# Mutating a minibinder against a xylose isomerase-like TIM barrel protein

The target was a xylose isomerase-like TIM barrel domain-containing protein from a Verrucomicrobiota bacterium.

Target sequence: MLDEIAAPHVGYWHDMGHIQIKENLGFLDHAEWLRTIAHRTIGCHMQDVNWPGQDHQPPFLGDMKLEPLTRLLPENCQIVWELSPRLSSEEVIQSRGIWKERFGE

Starting binder sequence: SFKRLSPSSRRRVLEFLTDFVKNNPKFDDTFIDILELFAEVVAEQKGEEGVEEIARELFDLLAEVDRRYEANAKNPNDQRNALRLRYFMKQLA

A model of the two together, with the target as the first chain:
């Protein structure tokens, strides 16, 4: 995280899960971080997290308030899903259905 | 830079890291990143009430993690992580 921020001229890739774990543990405010770094953000590794640190959960099926955080991403941000290979097809399909309903994709 | 934790958050982080070490034979980059961040926070809050006890517990955890890396480190990345951990152990001592 610090290495990516300290490297000028390199776009920032936001890891939704890793930053949420840091928020859950008390290190930072996730929304404030996203607003602060937005001007350098070019991509996002999308995932959900079960409290406090079980990451790689399908979006909307974990404990995060994912929609308001996702709406803080810049307009041109690339989103790549980071899912556990242990997820069932049913979970992935449910997750993508909710995503399409909330964001129209 | 936000480098402060409440007493309850410091305890929560220590419990999270301790449980991770107990339950995982290998450590990933997320775990190492959180461990290093916590070591920095503990160093920054040196002298605050209760932080000396947290620092001693964290040192003991780092020593266990370092021992696992040294015993099993077969590649340059594991060896580099062990050196980073030893740096933080010195800062806590």

All structures and binding changes described here were predicted by computation, and none was observed experimentally.

## Round 1: Arg12 to Phe, Phe16 to Tyr, Leu37 to Met

Arg12 to Phe, Phe16 to Tyr and Leu37 to Met left the design a stronger predicted binder. On the binder's first helix, Arg12 had met only the target's Trp51, whereas Phe12 also reached Leu25 and Pro52, a nonpolar patch that plausibly suited a ring better than a charge. Tyr16 kept target Leu25 and Gly53 and added Pro52. On the second helix, Met37 retained target Phe27 and picked up Lys22.

In the binder's N-terminal loop, Lys3 gained a backbone hydrogen bond to target Phe27 and settled against it and Leu28, which Phe2 released. No single mutation could be credited, and all three entered the working design.

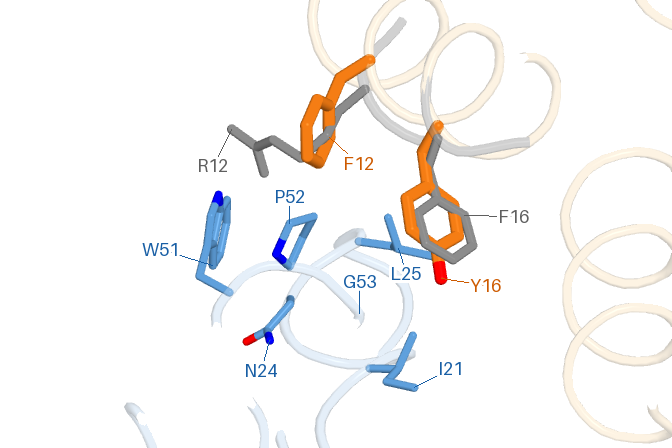
Phe16 to Tyr and Arg12 to Phe, with old side chains gray, new ones orange, and target residues including Leu25, Trp51 and Pro52 blue. Each close-up shows one of several predicted models, with close polar atoms joined by dashes; a bond that most other predictions lack is treated as absent in the text.

## Round 2: Thr30 to Asn

The complex bearing Thr30 to Asn was predicted to be tighter than with the working design. Both side chains lay against target His18 from the binder's second helix, but the hydrogen bond moved from His18 to Lys22. The amide's carbonyl probably made a good acceptor for the lysine's amino group. Asn30 was kept.

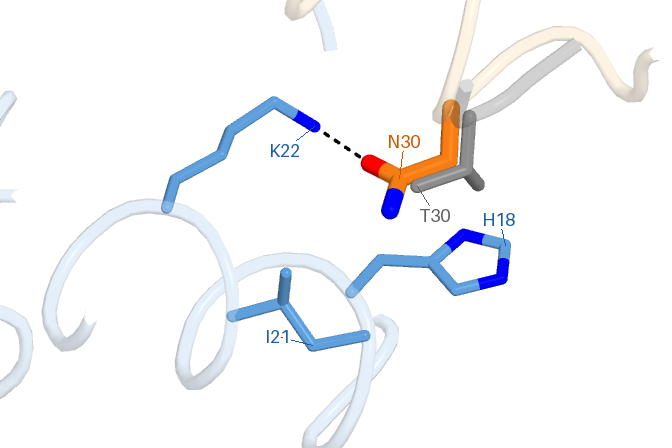
Thr30 to Asn beside target His18, Ile21 and Lys22.

## Round 3: Lys3 to Arg, Lys26 to Arg

Following Lys3 to Arg and Lys26 to Arg, the binder was expected to bind about as strongly as before. Arg3 kept the backbone hydrogen bond to target Phe27, lost Leu28 and formed a salt bridge with Asp29. Binder position 26, also in a loop, made no lasting target contact either way. Neither mutation was kept.

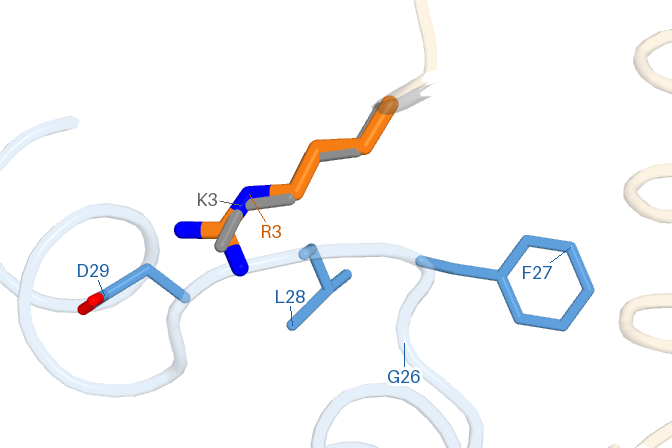
Lys3 to Arg beside target Phe27, Leu28 and Asp29.

## Round 4: Lys3 to Arg

Predicted binding under Lys3 to Arg alone was essentially preserved. The arginine again traded target Leu28 for a salt bridge with Asp29. Pairing charges means stripping water from both, which may have cancelled the benefit. Lys3 stayed.

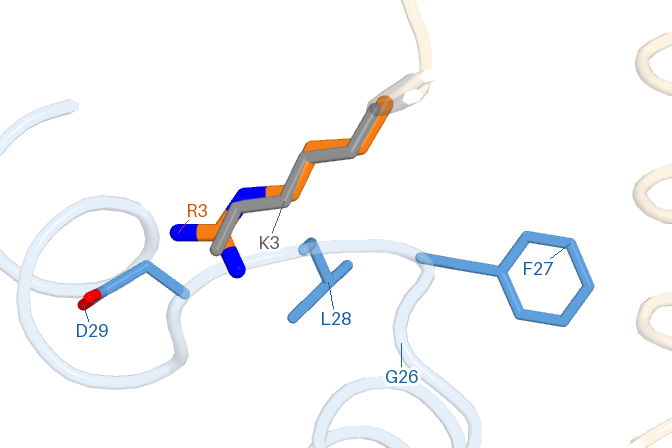
Lys3 to Arg with target residues Gly26 through Asp29.

## Round 5: Phe2 to His, Leu5 to Lys, Arg80 to Ser

With Phe2 to His, Leu5 to Lys and Arg80 to Ser introduced, computed affinity fell sharply, and the binder docked differently. Leu5 had covered target Gly26 and Phe27, whereas Lys5 lay by Leu28 and paired with Asp29. His2 left target Met1 and merely grazed Trp51, while Ser80, on the fourth helix, lost a marginal contact with target Asp3. Putting a charge next to the target's Phe27 was a plausible cause, though it was not isolated. The set was dropped.

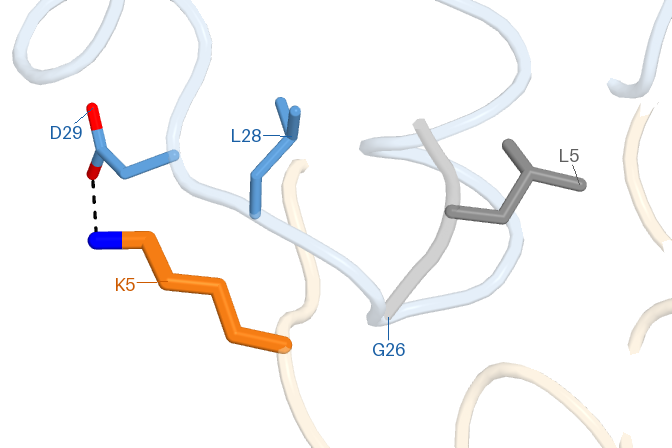
Leu5 to Lys near target Gly26, Leu28 and Asp29, with the old binder laid onto the new pose.

## Round 6: Phe2 to Trp, Phe12 to Tyr, Phe38 to Val

Phe2 to Trp, Phe12 to Tyr and Phe38 to Val left a far weaker predicted binder, with no reliable placement on the target. The three phenylalanines had contacted the target's Met1, its Leu25–Trp51–Pro52 patch and its Phe27, respectively. Valine may have been too short to reach Phe27, or the enlarged side chains may have fitted poorly. None was retained.

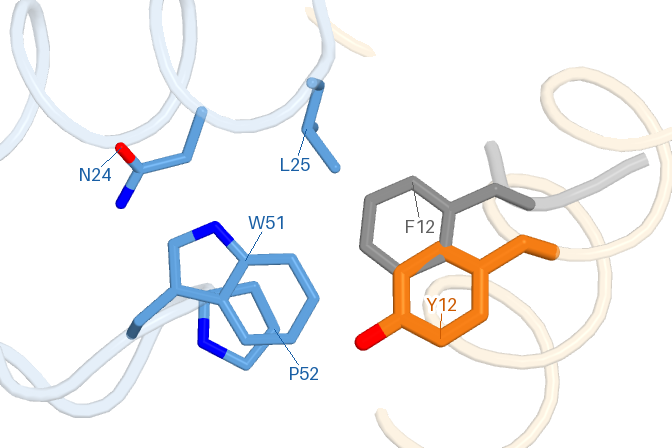
Phe12 to Tyr beside target Leu25, Trp51 and Pro52.

## Round 7: Leu5 to Phe

The modelled complex bearing Leu5 to Phe was likely tighter than with the working design. This loop position still rested on target Gly26 and Phe27, but a flat ring could presumably cover more of the glycine backbone and its aromatic neighbor. Nearby, the binder's Phe2 moved from target Met1 to Phe27, while Lys3 gave up both its packing and its hydrogen bond there. Phe5 was carried forward.

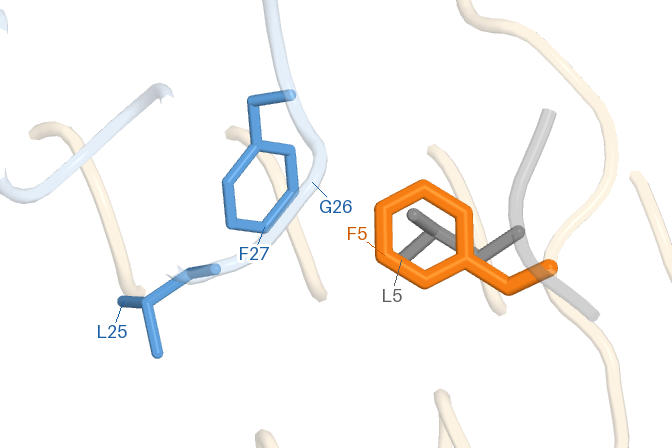
Leu5 to Phe beside target Leu25, Gly26 and Phe27.

## Round 8: Phe12 to Arg, Asn30 to Gln

Following Phe12 to Arg and Asn30 to Gln, the binder was predicted to bind much more weakly. Arg12 kept target Trp51 but lost Leu25 and Pro52, and the binder's Val41 came off target Phe27. Gln30 retained the asparagine's contacts and added a hydrogen bond to the backbone of target His18, so lost nonpolar packing seemed the likelier explanation. Both mutations were discarded.

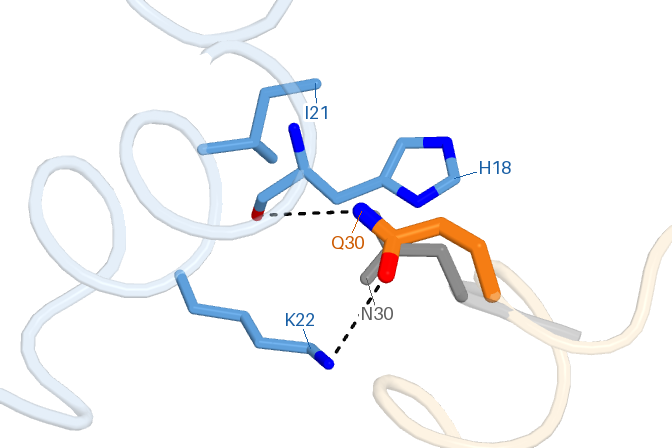
Asn30 to Gln beside target His18, Ile21 and Lys22.

## Round 9: Phe12 to Trp, Tyr16 to Gln, Met37 to Trp

Predicted binding under Phe12 to Trp, Tyr16 to Gln and Met37 to Trp was severely impaired, and no trustworthy complex emerged. Glutamine removed the ring that had covered target Leu25, Pro52 and Gly53, while the tryptophans may have crowded the surfaces around target Trp51 and Phe27. The working design stood.

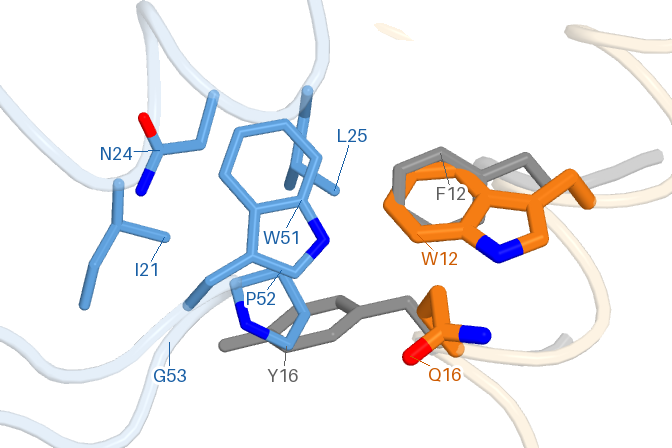
Phe12 to Trp and Tyr16 to Gln, overlaid on the earlier pose near target Leu25, Trp51, Pro52 and Gly53.

## Round 10: Phe2 to Trp, Asn30 to Asp, Met37 to Ile

With Phe2 to Trp, Asn30 to Asp and Met37 to Ile introduced, predicted affinity dropped steeply. Phe2 had contacted target Phe27, Asn30 had bonded to target Lys22, and Met37 had touched both. Aspartate might have seemed a natural partner for that lysine, but the binder's position was too uncertain for contacts to explain the loss. All three were set aside.

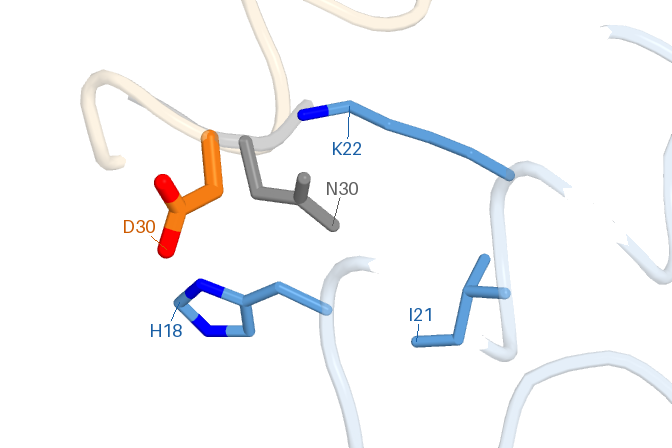
Asn30 to Asp, overlaid on the earlier pose near target His18, Ile21 and Lys22.

## Round 11: Leu17 to Ile, Phe88 to Ala

Leu17 to Ile and Phe88 to Ala made the design a stronger predicted binder. Neither position, on the first and fourth helices respectively, steadily touched the target before or after. The binder's Asp33 gained packing against target Lys22 while Ile34 lost it. The helices may have settled differently, but the contacts did not really explain the gain. Both mutations were kept.

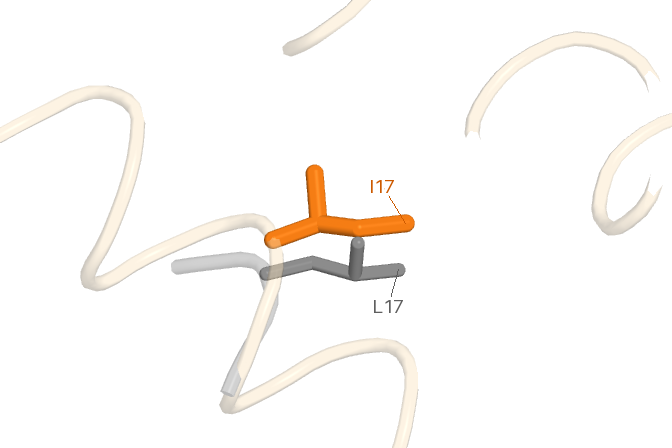
Leu17 to Ile, with no target residue near enough to draw.

## Round 12: Phe5 to Tyr, Tyr16 to Asp, Asp28 to Gly

The complex bearing Phe5 to Tyr, Tyr16 to Asp and Asp28 to Gly was predicted to be far looser, and its geometry was unresolved. Aspartate put a charge where a ring had covered target Leu25 and Pro52, probably a costly exchange. The added hydroxyl near target Phe27 could also have contributed, as could a flexible glycine in the loop that had brushed target His18. None went forward.

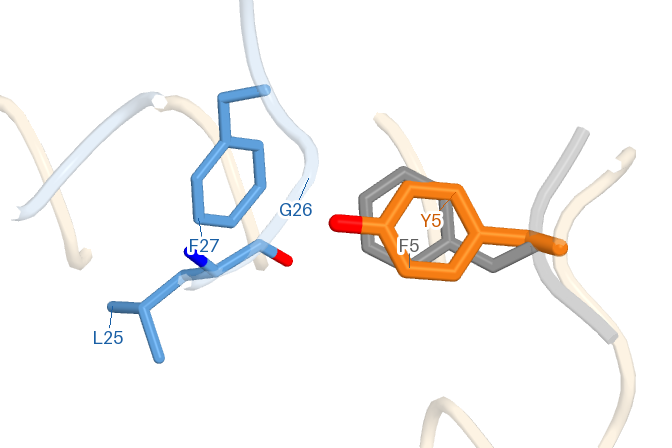
Phe5 to Tyr, overlaid on the earlier pose near target Leu25, Gly26 and Phe27.

## Round 13: Phe5 to Leu, Arg10 to Gln, Phe38 to Asn

Following Phe5 to Leu, Arg10 to Gln and Phe38 to Asn, the binder was expected to bind far more weakly and could not be placed with confidence. Two rings that had met target Phe27 were gone, whereas Arg10, on the first helix, had made no persistent target contact. Since leucine had served at position 5 earlier, the polar Asn38 was the leading suspect for a loss this large. The set was rejected.

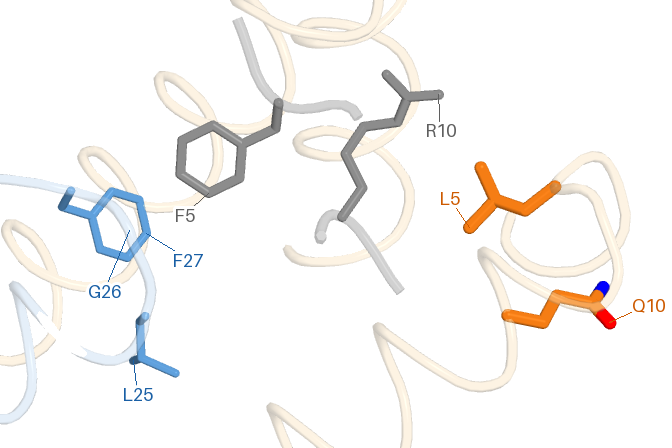
Phe5 to Leu and Arg10 to Gln, overlaid on the earlier pose with target Leu25, Gly26 and Phe27.

## Round 14: Phe2 to Lys, Lys3 to Phe, Phe12 to Val

Modelled binding under Phe2 to Lys, Lys3 to Phe and Phe12 to Val was impaired. Phe3 took over the contact with target Phe27 that position 2 lost. Val12 reached only target Trp51, Tyr16 exchanged target Pro52 for Ile21, Val41 left target Phe27, and Ile34 regained target Lys22. Valine was probably too small to span the patch that Phe12 had covered. The working design was unchanged.

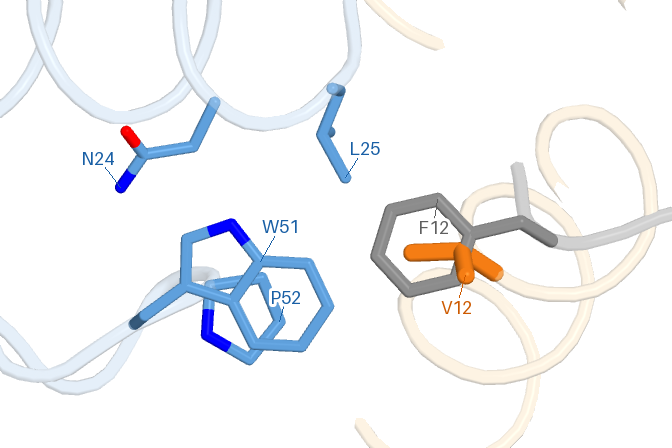
Phe12 to Val beside target Leu25, Trp51 and Pro52.

## Round 15: Val13 to Ala, Ile34 to Met

With Val13 to Ala and Ile34 to Met introduced, computed affinity fell heavily, leaving no dependable docking. The original branched residues had met target Leu25 from the first and second helices, and Val13 had also touched target Phe27. Alanine may have left a cavity, or the longer methionine may have fitted badly. Neither was kept.

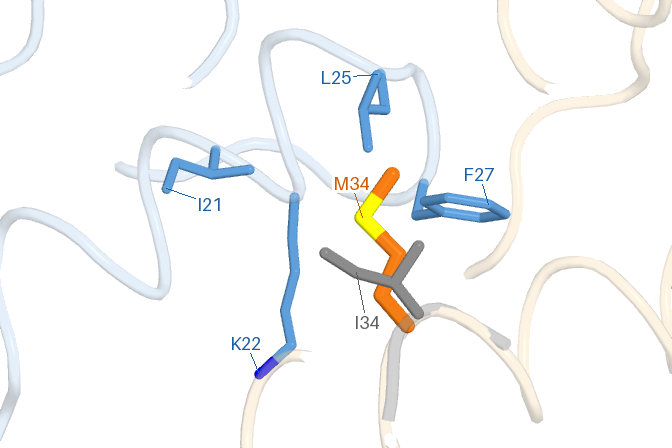
Ile34 to Met, overlaid on the earlier pose near target Ile21, Lys22, Leu25 and Phe27.

## Round 16: Phe2 to Met

Phe2 to Met left an about equally good predicted binder. Methionine only skimmed target Phe27, where the ring had rested, suggesting that this loop contact contributed little. Phe2 stayed.

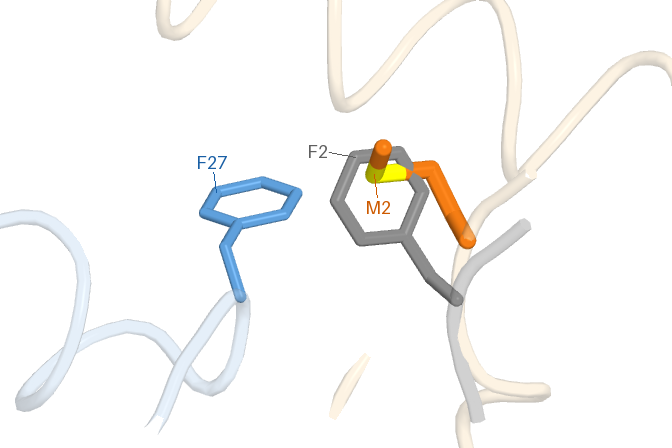
Phe2 to Met beside target Phe27.

## The resulting design

The best design was the one from round 11, predicted to bind far better than the start. It carried Leu5 to Phe, Arg12 to Phe, Phe16 to Tyr, Leu17 to Ile, Thr30 to Asn, Leu37 to Met and Phe88 to Ala, and its interface was modelled with confidence.

Final binder sequence: SFKRFSPSSRRFVLEYITDFVKNNPKFDDNFIDILEMFAEVVAEQKGEEGVEEIARELFDLLAEVDRRYEANAKNPNDQRNALRLRYAMKQLA

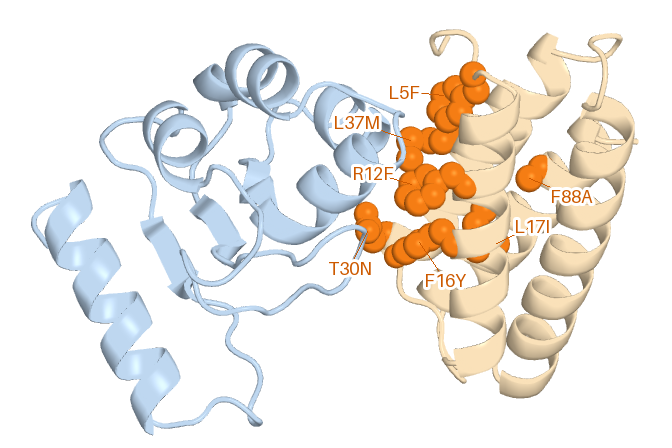
The whole final complex, with the target pale blue, the binder pale orange, and side chains that differ from the start as orange spheres.

## What this target wants from a binder

The predictions favored close nonpolar coverage of the target's Leu25 and Phe27. The binder's Phe5, Val13, Met37, Phe38 and Val41 gathered around Phe27, while its Phe12, Val13, Tyr16 and Ile34 covered Leu25, with those two rings extending onto the target's Trp51–Gly53 loop. Phenylalanine's advantage over leucine at position 5 was shown in isolation. Every variant replacing Phe12 fared worse, though each carried other mutations.

At the polar edge, the predictions favored Asn30 over threonine, hydrogen bonded to target Lys22. The final model also paired binder Asp33 with that lysine and binder Arg80 with target Asp3. An extra salt bridge from position 3 brought no clear gain, and position 2 tolerated methionine.

On the evidence of combined mutations, the predictions argued against charged or small side chains at binder positions 5, 12, 16 and 38, and against disturbing the branched Val13 and Ile34 pair that met the target's Leu25.